# Substitutions in an antibody Fv against a Lingula unguis protein

The target was baculoviral IAP repeat-containing protein 7-B-like, from Lingula unguis: MRVEDFAVDALFAGPAYPQFTDICNRRATFGTWPLFLPELPDKLQAAGFFYTGFCDYVTCFYCGGQLRNWEDEGGSLTNVAWLEHARWVPRCPFLIAEKGQQFIDMVQSIYPPK

The starting Fv had a heavy chain (HC) and a light chain (LC), each numbered sequentially: VH: QVQLVQSGAEVKKPGASVKVSCKASGYTFTHYDISWVRQAPGQGLEWMGVIDSGGGTNYAQKLQGRVTMTTDTSTSTAYMELRSLRSDDTAVYYCARDNYIPLDVWGQGTTVTVSS VL: DIQMTQSPSSLSASVGDRVTITCRASEDVRKLLSWYQQKPGKAPKLLIYAIDRLQTGVPSRFSGSGSGTDFTLTISSLQPEDFATYYCQQNFNRVTFGQGTKLEIK

This is the structural model for those sequences.
């Protein structure tokens, strides 16, 4: 298992980090992203994540879910950020709004968390 | 009624370019990617590449440098342009809805014929 | 690139037969393996995704199995409408199709 969720206390009354609702503000946090996965930041910011500045830890602006241990598994990177978002925090309202419940259910069925 | 409707057949000369459109309906366009797949006469399926709604692309290595994929989210339309056409680019070109896991809905196909 | 090799390239069978088509990947594709059916002049149709998950509207006589690099599509009792070409597909690293298996009436 490559990507892990630290801990999420899901609070769905609104975004946990409202300052990162704007994707441009999320994009700005990736300036110090580790070079070992240089193609990933564009996917991460689109999937609601901003970079915490520590290792490869990213946090979703809405659900507050924090994911780490990103790896190159040789797969398509087009959906990897959304796949892991759906895998670890399937009830995130941002995720549901952007990808729909059908995608989330499929990911949960195929790639359940550990 | 999830549906992908492609532009009509094209006849081209070698060296020209072709641009095929794929209009999506019946679903939230930005929830899915669009893959392009072609099939030469009597041959199997060949994946050409994928584009997400934000414009991110991943192209088949064989076609890198000759293919460009774009989307227009305001019209729910994907486009595939293939440049420097050769006779072996003669094929039916399909768009398909891509959700990282399956290609679950396909367009009707667009026949592109490249001949002198 | 991950190579997908189907076997056999073609086969003849009778209505009612049990048919098995295999697909081998050159590297582990996890669960990202799908099967498609294509009839002449038509777009491919998704049958099975994630190795063994049946797409909505696909008859239960179709099933998939396997893991990692070796996969099988089975048709338990062949029907007249099942004569077609079948493709496996991985989407773990880019997308690659097998070369196809043509299933013909005997």
């Amino acid at each position: 298992m490559r990507v892990e969720d630290f801990a999420v206390d899901a609070l769905f009354a609104g975004p946990a980090y409202p300052q990162f609702t704007d994707i441009c503000n999320r994009r700005a946090t990736f300036g110090t992203w580790p070079l070992f996965l240089p193609e990933l930041p564009d996917k991460l910011q689109a999937a609601g994540f901003f970079y915490t500045g520590f290792c490869d830890y990213v946090t979703c602006f809405y659900c507050g879910g924090q994911l780490r241990n990103w790896e190159d598994e040789g797969g398509s990177l087009t959906n990897v950020a959304w796949l892991e978002h759906a895998r670890w925090v399937p009830r995130c309202p941002f995720l549901i709004a952007e990808k729909g419940q059908q995608f989330i259910d499929m990911v949960q069925s195929i790639y359940p968390p550990k | 009624q999830v549906q992908l409707v492609q532009s009509g057949a094209e006849v081209k000369k070698p060296g020209a370019s072709v641009k095929v459109s794929c209009k999506a309906s019946g679903y939230t366009f930005t929830h899915y990617d669009i893959s392009w797949v072609r099939q030469a006469p009597g041959q199997g399926l060949e994946w050409m590449g994928v584009i997400d709604s934000g414009g991110g692309t991943n192209y088949a290595q064989k076609l890198q440098g000759r293919v460009t994929m774009t989307t227009d989210t305001s019209t729910s339309t994907a486009y595939m342009e293939l440049r420097s056409l050769r006779s072996d680019d003669t094929a039916v070109y399909y768009c398909a809805r891509d959700n990282y896991i399956p290609l679950d809905v396909w367009g009707q196909g667009t026949t592109v014929t490249v001949s002198s | 690139d991950i190579q997908m090799t189907q076997s056999p390239s073609s086969l003849s069978a009778s209505v009612g037969d049990r048919v098995t088509i295999t697909c081998r990947a050159s590297e582990d594709v996890r669960k990202l393996l799908s099967w498609y059916q294509q009839k002449p002049g038509k777009a491919p149709k998704l049958l099975i995704y994630a190795i063994d998950r049946l797409q909505t509207g696909v008859p239960s006589r179709f099933s998939g199995s396997g893991s990692g690099t070796d996969f099988t599509l089975t048709i338990s009792s062949l029907q007249p409408e099942d004569f077609a070409t079948y493709y496996c597909q991985q989407n773990f690293n880019r997308v690659t199709f097998g070369q196809g298996t043509k299933l013909e009436i005997k």

Every structure and binding outcome here was a prediction drawn from a computed model of the interface, and none was measured.

Mutant 1. HC Pro102 to Lys in CDR-H3, together with LC Arg53 to Lys in CDR-L2, gave a better predicted binder. HC Lys102 lay against target Met106, as the proline had, while LC Lys53 traded the arginine's hydrogen bonds to target Ser109 for contact with target Ile110. HC Tyr100 also gained packing against target Trp82 and Lys99 and a hydrogen bond to the latter, which may have helped. Neither substitution could be credited alone, and both entered the parent sequence.

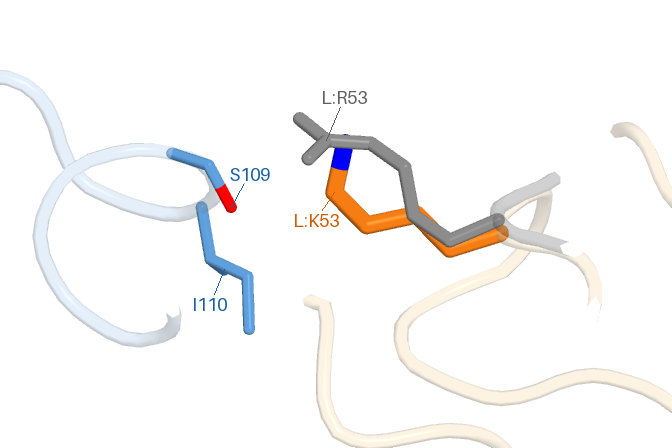
LC Arg53 to Lys, with the old side chain in gray, the new one in orange, and target Ser109 and Ile110 in blue. The close-ups each come from a single predicted structure, whose polar contacts are dashed; the text follows the consensus of the predictions, so the two can differ.

Mutant 2. LC Tyr49 to Lys in the framework, with LC Phe92 to Tyr in CDR-L3, brought a large predicted loss. In the parent sequence, LC Tyr49 had rested on target Met106 and LC Phe92 on target Gly74. The mutant could not be placed reliably, so its contacts were unknown, though a charged lysine seemed a poor replacement for a ring beside methionine.

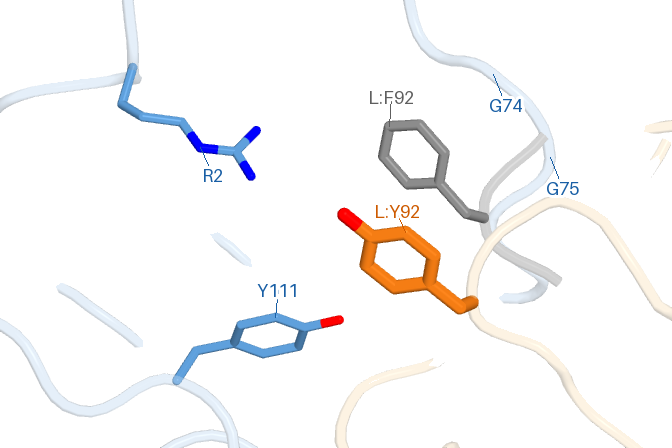
LC Phe92 to Tyr, with target Arg2, Gly74, Gly75 and Tyr111.

Mutant 3. HC Asn58 to Glu in CDR-H2 and LC Lys53 to Asp were together predicted to be severely damaging. The asparagine had only grazed the target loop from Ser76 to Thr78, and the lysine had leaned on target Ile110. A short, charged aspartate might have suited that nonpolar neighbor badly, but no dependable pose emerged, and the two effects could not be separated.

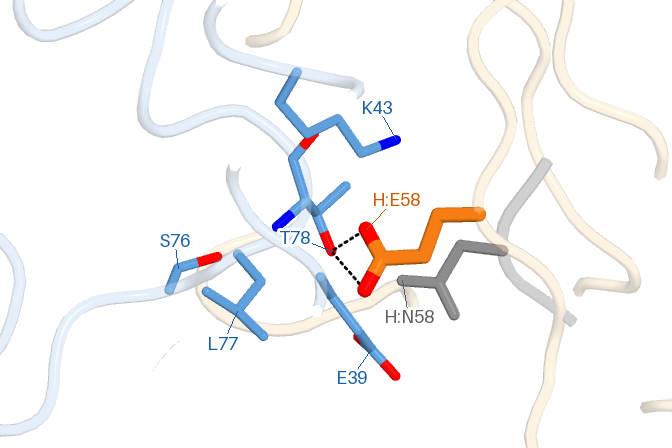
HC Asn58 to Glu, with target Glu39, Lys43 and Ser76 to Thr78.

Mutant 4. HC Tyr32 to Leu, in CDR-H1, made a much poorer predicted binder. The tyrosine had merely brushed target Lys99 and Gln102, and the mutant's position on the target was uncertain. Such faint contacts did not explain the loss, although the ring might have supported the binder's own loops.

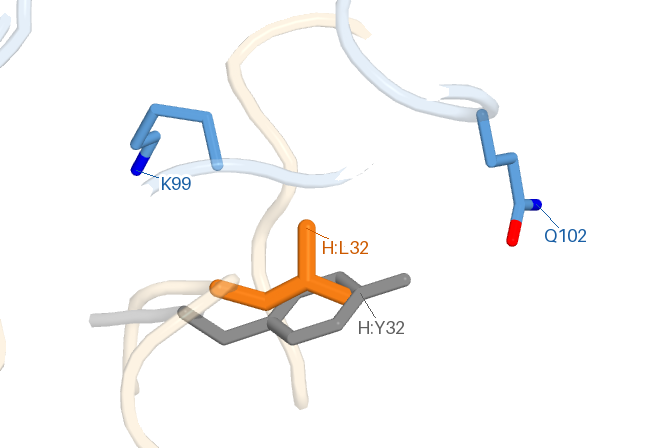
HC Tyr32 to Leu, with target Lys99 and Gln102.

Mutant 5. Combining HC Tyr100 to Ala in CDR-H3 with LC Tyr49 to Gln led to a large predicted loss. HC Tyr100 had nestled among target Asn79, Trp82, Lys99 and Phe103, hydrogen bonding to Lys99 and, through its backbone, to Asn79. LC Tyr49 had covered target Met106. No trustworthy pose remained, and removing either ring could have been responsible.

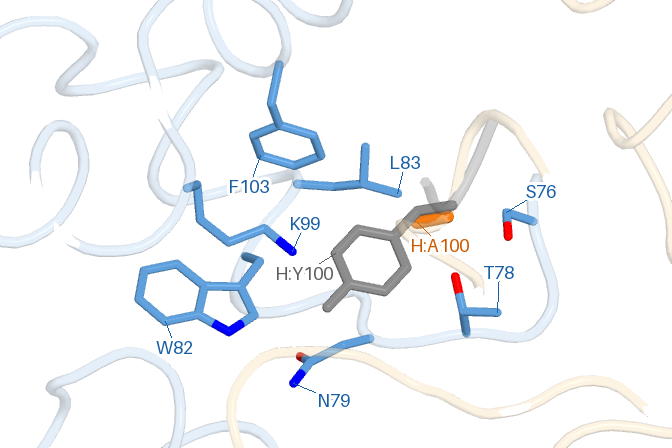
HC Tyr100 to Ala, with target Asn79, Trp82, Leu83, Lys99 and Phe103.

Mutant 6. HC Tyr100 to Trp, on its own, was predicted to be highly damaging. The model found no convincing way to seat this mutant. Tryptophan is bulkier than tyrosine and lacks the hydroxyl that can accept a hydrogen bond from target Lys99, so aromatic character alone was apparently insufficient here.

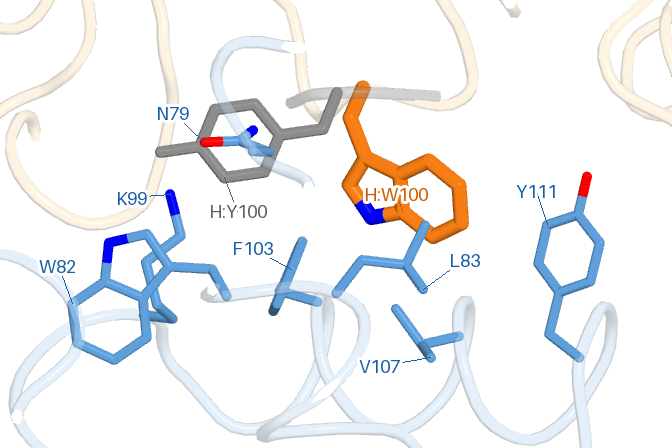
HC Tyr100 to Trp, with target Asn79, Trp82, Lys99 and Phe103.

Mutant 7. LC Arg30 to Asp, in CDR-L1, produced a predicted gain. The arginine had hydrogen bonded to the backbone of target Asp72 and, through its own backbone, to target Tyr111. The aspartate gave up the first contact but both hydrogen bonded to and packed against target Tyr111. A compact acceptor probably suited that tyrosine's hydroxyl better than a long, positive side chain, and the substitution joined the parent sequence.

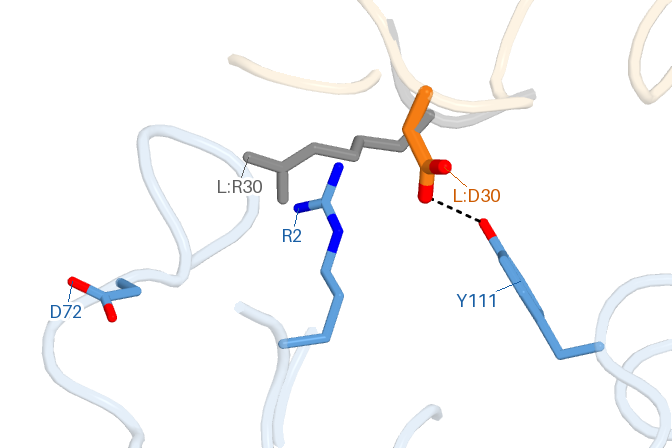
LC Arg30 to Asp, with target Arg2, Asp72 and Tyr111.

Mutant 8. HC Asp52 to Phe in CDR-H2, paired with HC Tyr100 to Val, yielded a poorer predicted binder. Where the aspartate had made no lasting contact, the phenylalanine reached target Lys43, Thr78 and Asn79. The valine touched target Asn79, Leu83 and Phe103 but no longer Trp82 or Lys99, and LC Phe92 parted from target Ser76. The new nonpolar packing seemingly failed to make up for the tyrosine's reach and hydrogen bond.

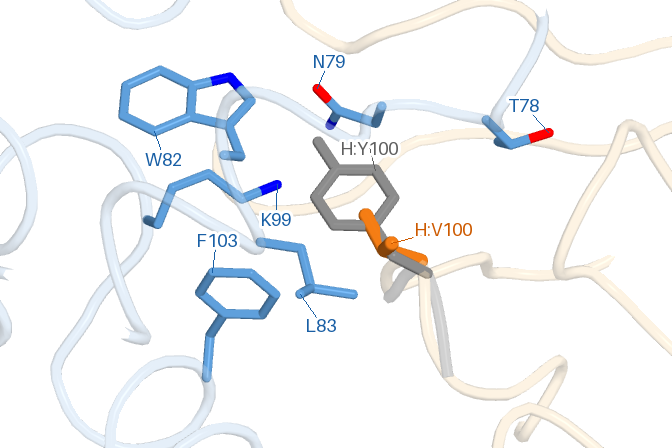
HC Tyr100 to Val, with target Asn79, Trp82, Leu83, Lys99 and Phe103.

Mutant 9. With HC Ile101 to Ser in CDR-H3 and LC Leu32 to Val in CDR-L1, the result was a predicted loss. The isoleucine had sat against Met106 and Ile110 on a target helix, whereas the serine held no stable contact. LC position 32 remained marginal. The pose shifted, bringing HC Tyr32 and HC Asn99 to target Gln102 while HC Tyr100 lost target Asn79 and Lys99. The missing hydrophobic side chain at HC position 101 was the likelier cause, though it was not tested alone.

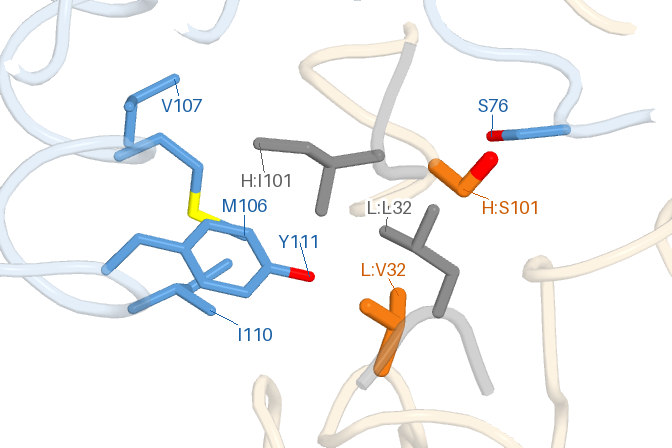
HC Ile101 to Ser and LC Leu32 to Val, with target Ser76, Met106, Val107, Ile110 and Tyr111.

Mutant 10. LC Ala50 to Leu, in CDR-L2, gave a far poorer predicted binder. The alanine's methyl group had met target Ile110 directly, and with leucine the complex could not be modeled with confidence. There was probably too little room for a larger side chain, even a hydrophobic one.

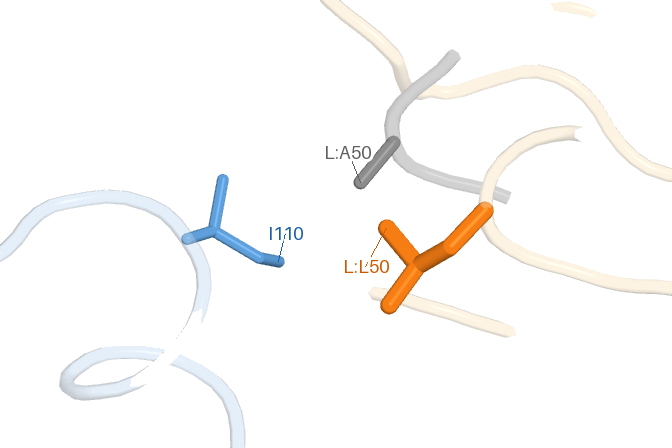
LC Ala50 to Leu, with target Ile110.

Mutant 11. HC Lys102 to His and LC Lys53 to Gly were jointly predicted to be tolerated, with little change either way. The histidine kept the contact with target Met106, while the glycine lost the one with target Ile110. Neither lysine therefore appeared essential, but the parent sequence retained both.

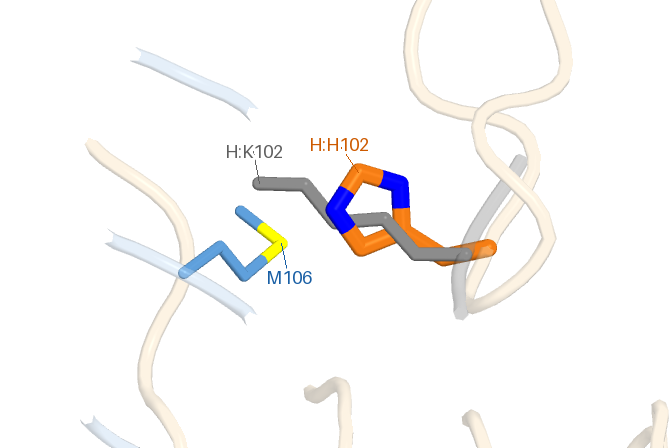
HC Lys102 to His, with target Met106.

Mutant 12. LC Tyr49 to Lys, this time alone, caused a large predicted loss. Unlike the tyrosine on target Met106, the lysine found no consistent partner. Elsewhere, HC Asp33 gained a hydrogen bond to target Asn79, and LC Phe92 lost contact with target Ser76. The methionine seemed to need a broad, nonpolar face against it, and this substitution could have sufficed to explain mutant 2.

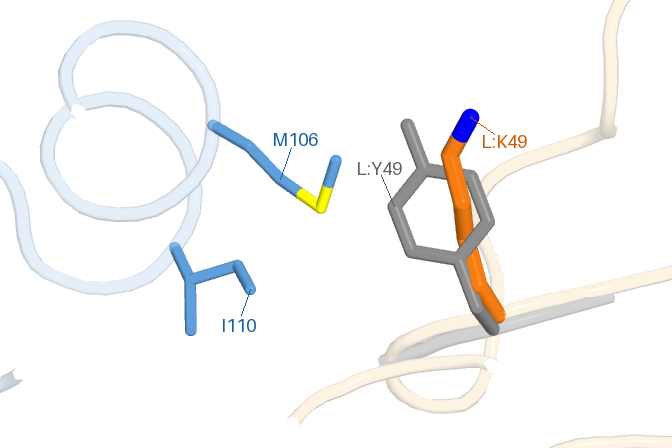
LC Tyr49 to Lys, with target Met106 and Ile110.

Mutant 13. HC Thr30 to Ile in CDR-H1, along with HC Tyr100 to Lys, was predicted to be strongly damaging. HC position 30 stayed at the fringe, near target Glu98. HC Lys100 lay against target Ser76 and Asn79, leaving Trp82, Lys99 and Phe103, while LC Phe92 moved from target Ser76 to Glu73. Repulsion from target Lys99 was a plausible cause, although the pairing left that unproven.

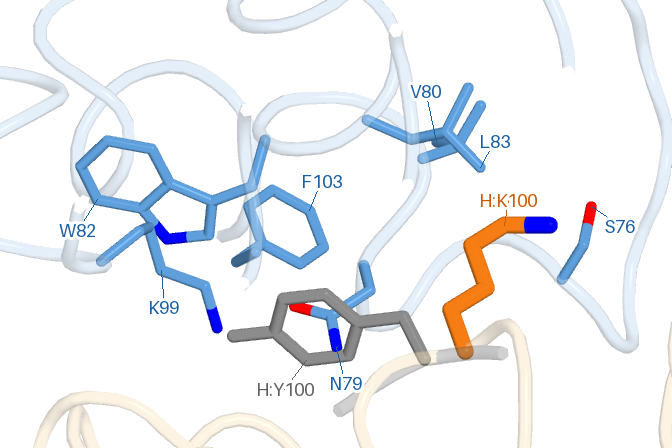
HC Tyr100 to Lys, with target Ser76, Asn79, Trp82, Lys99 and Phe103.

Mutant 14. HC Asn58 to Asp, with LC Arg94 to Leu in CDR-L3, made a better predicted binder. The asparagine had scarcely reached target Thr78, but the aspartate formed a salt bridge with target Lys43, despite the like charge of target Glu39 nearby. The arginine had lacked a regular partner, whereas the leucine's backbone hydrogen bonded to target Thr78. Either new link might have contributed, and both substitutions were carried into the parent sequence.

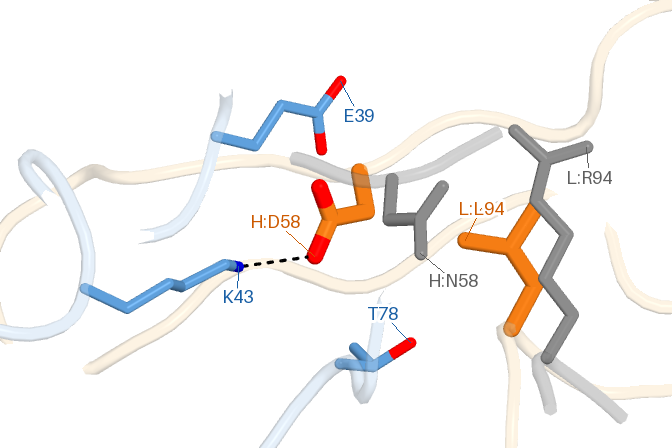
HC Asn58 to Asp and LC Arg94 to Leu, with target Glu39, Lys43 and Thr78.

Mutant 15. HC Tyr100 to Glu was predicted to be tolerated, coming out about level with the parent sequence. The glutamate still packed against target Asn79 and Trp82, made a backbone hydrogen bond to Asn79, and replaced the hydrogen bond to target Lys99 with a salt bridge. It lost target Phe103, and LC Phe92 lost target Leu77. The charge pair apparently compensated for the missing ring, suggesting that a polar partner for target Lys99 mattered more than aromaticity. The tyrosine was kept.

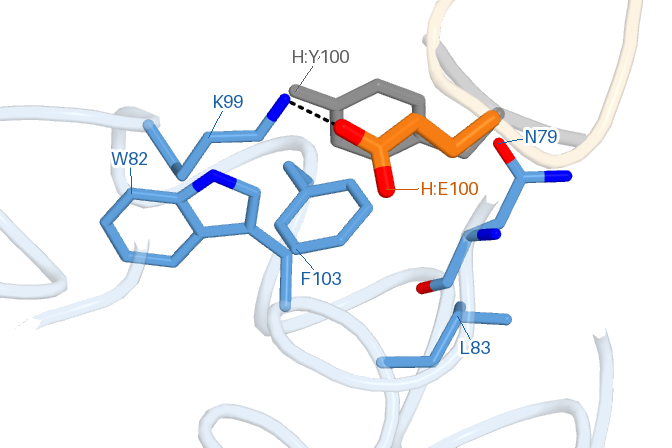
HC Tyr100 to Glu, with target Asn79, Trp82, Leu83, Lys99 and Phe103.

The best design overall was mutant 14, which carried HC Asn58 to Asp, HC Pro102 to Lys, LC Arg30 to Asp, LC Arg53 to Lys and LC Arg94 to Leu. It was a far better predicted binder than the starting Fv, with an interface modeled at moderate confidence.

Its sequence was: VH: QVQLVQSGAEVKKPGASVKVSCKASGYTFTHYDISWVRQAPGQGLEWMGVIDSGGGTDYAQKLQGRVTMTTDTSTSTAYMELRSLRSDDTAVYYCARDNYIKLDVWGQGTTVTVSS VL: DIQMTQSPSSLSASVGDRVTITCRASEDVDKLLSWYQQKPGKAPKLLIYAIDKLQTGVPSRFSGSGSGTDFTLTISSLQPEDFATYYCQQNFNLVTFGQGTKLEIK

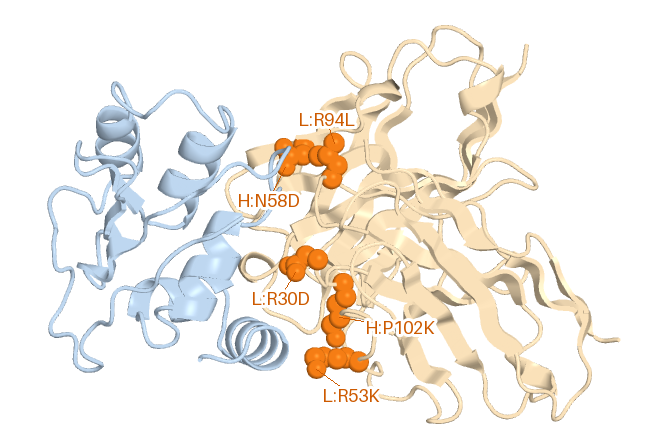
The whole final complex, with the target in pale blue, the binder in pale orange and the side chains that differ from the start as orange spheres.

Taken together, the predictions favored nonpolar cover for target Met106 and Ile110, supplied by an aromatic LC Tyr49, a hydrophobic HC Ile101 and a small LC Ala50. HC position 102 and LC position 53 allowed more variety. At HC position 100 they favored tyrosine or glutamate, which could lie along target Asn79 and Trp82 while offering an oxygen to target Lys99. Around that core, they preferred LC Asp30 beside target Tyr111 and, as a pair, HC Asp58 and LC Leu94 near target Lys43 and Thr78.

The predictions argued against extra bulk at LC position 50, lysine at LC position 49, tryptophan at HC position 100 and leucine in place of HC Tyr32. Less certainly, because these came with other substitutions, they also disfavored small or positive side chains at HC position 100, serine at HC position 101, and the combination of HC Glu58 with LC Asp53.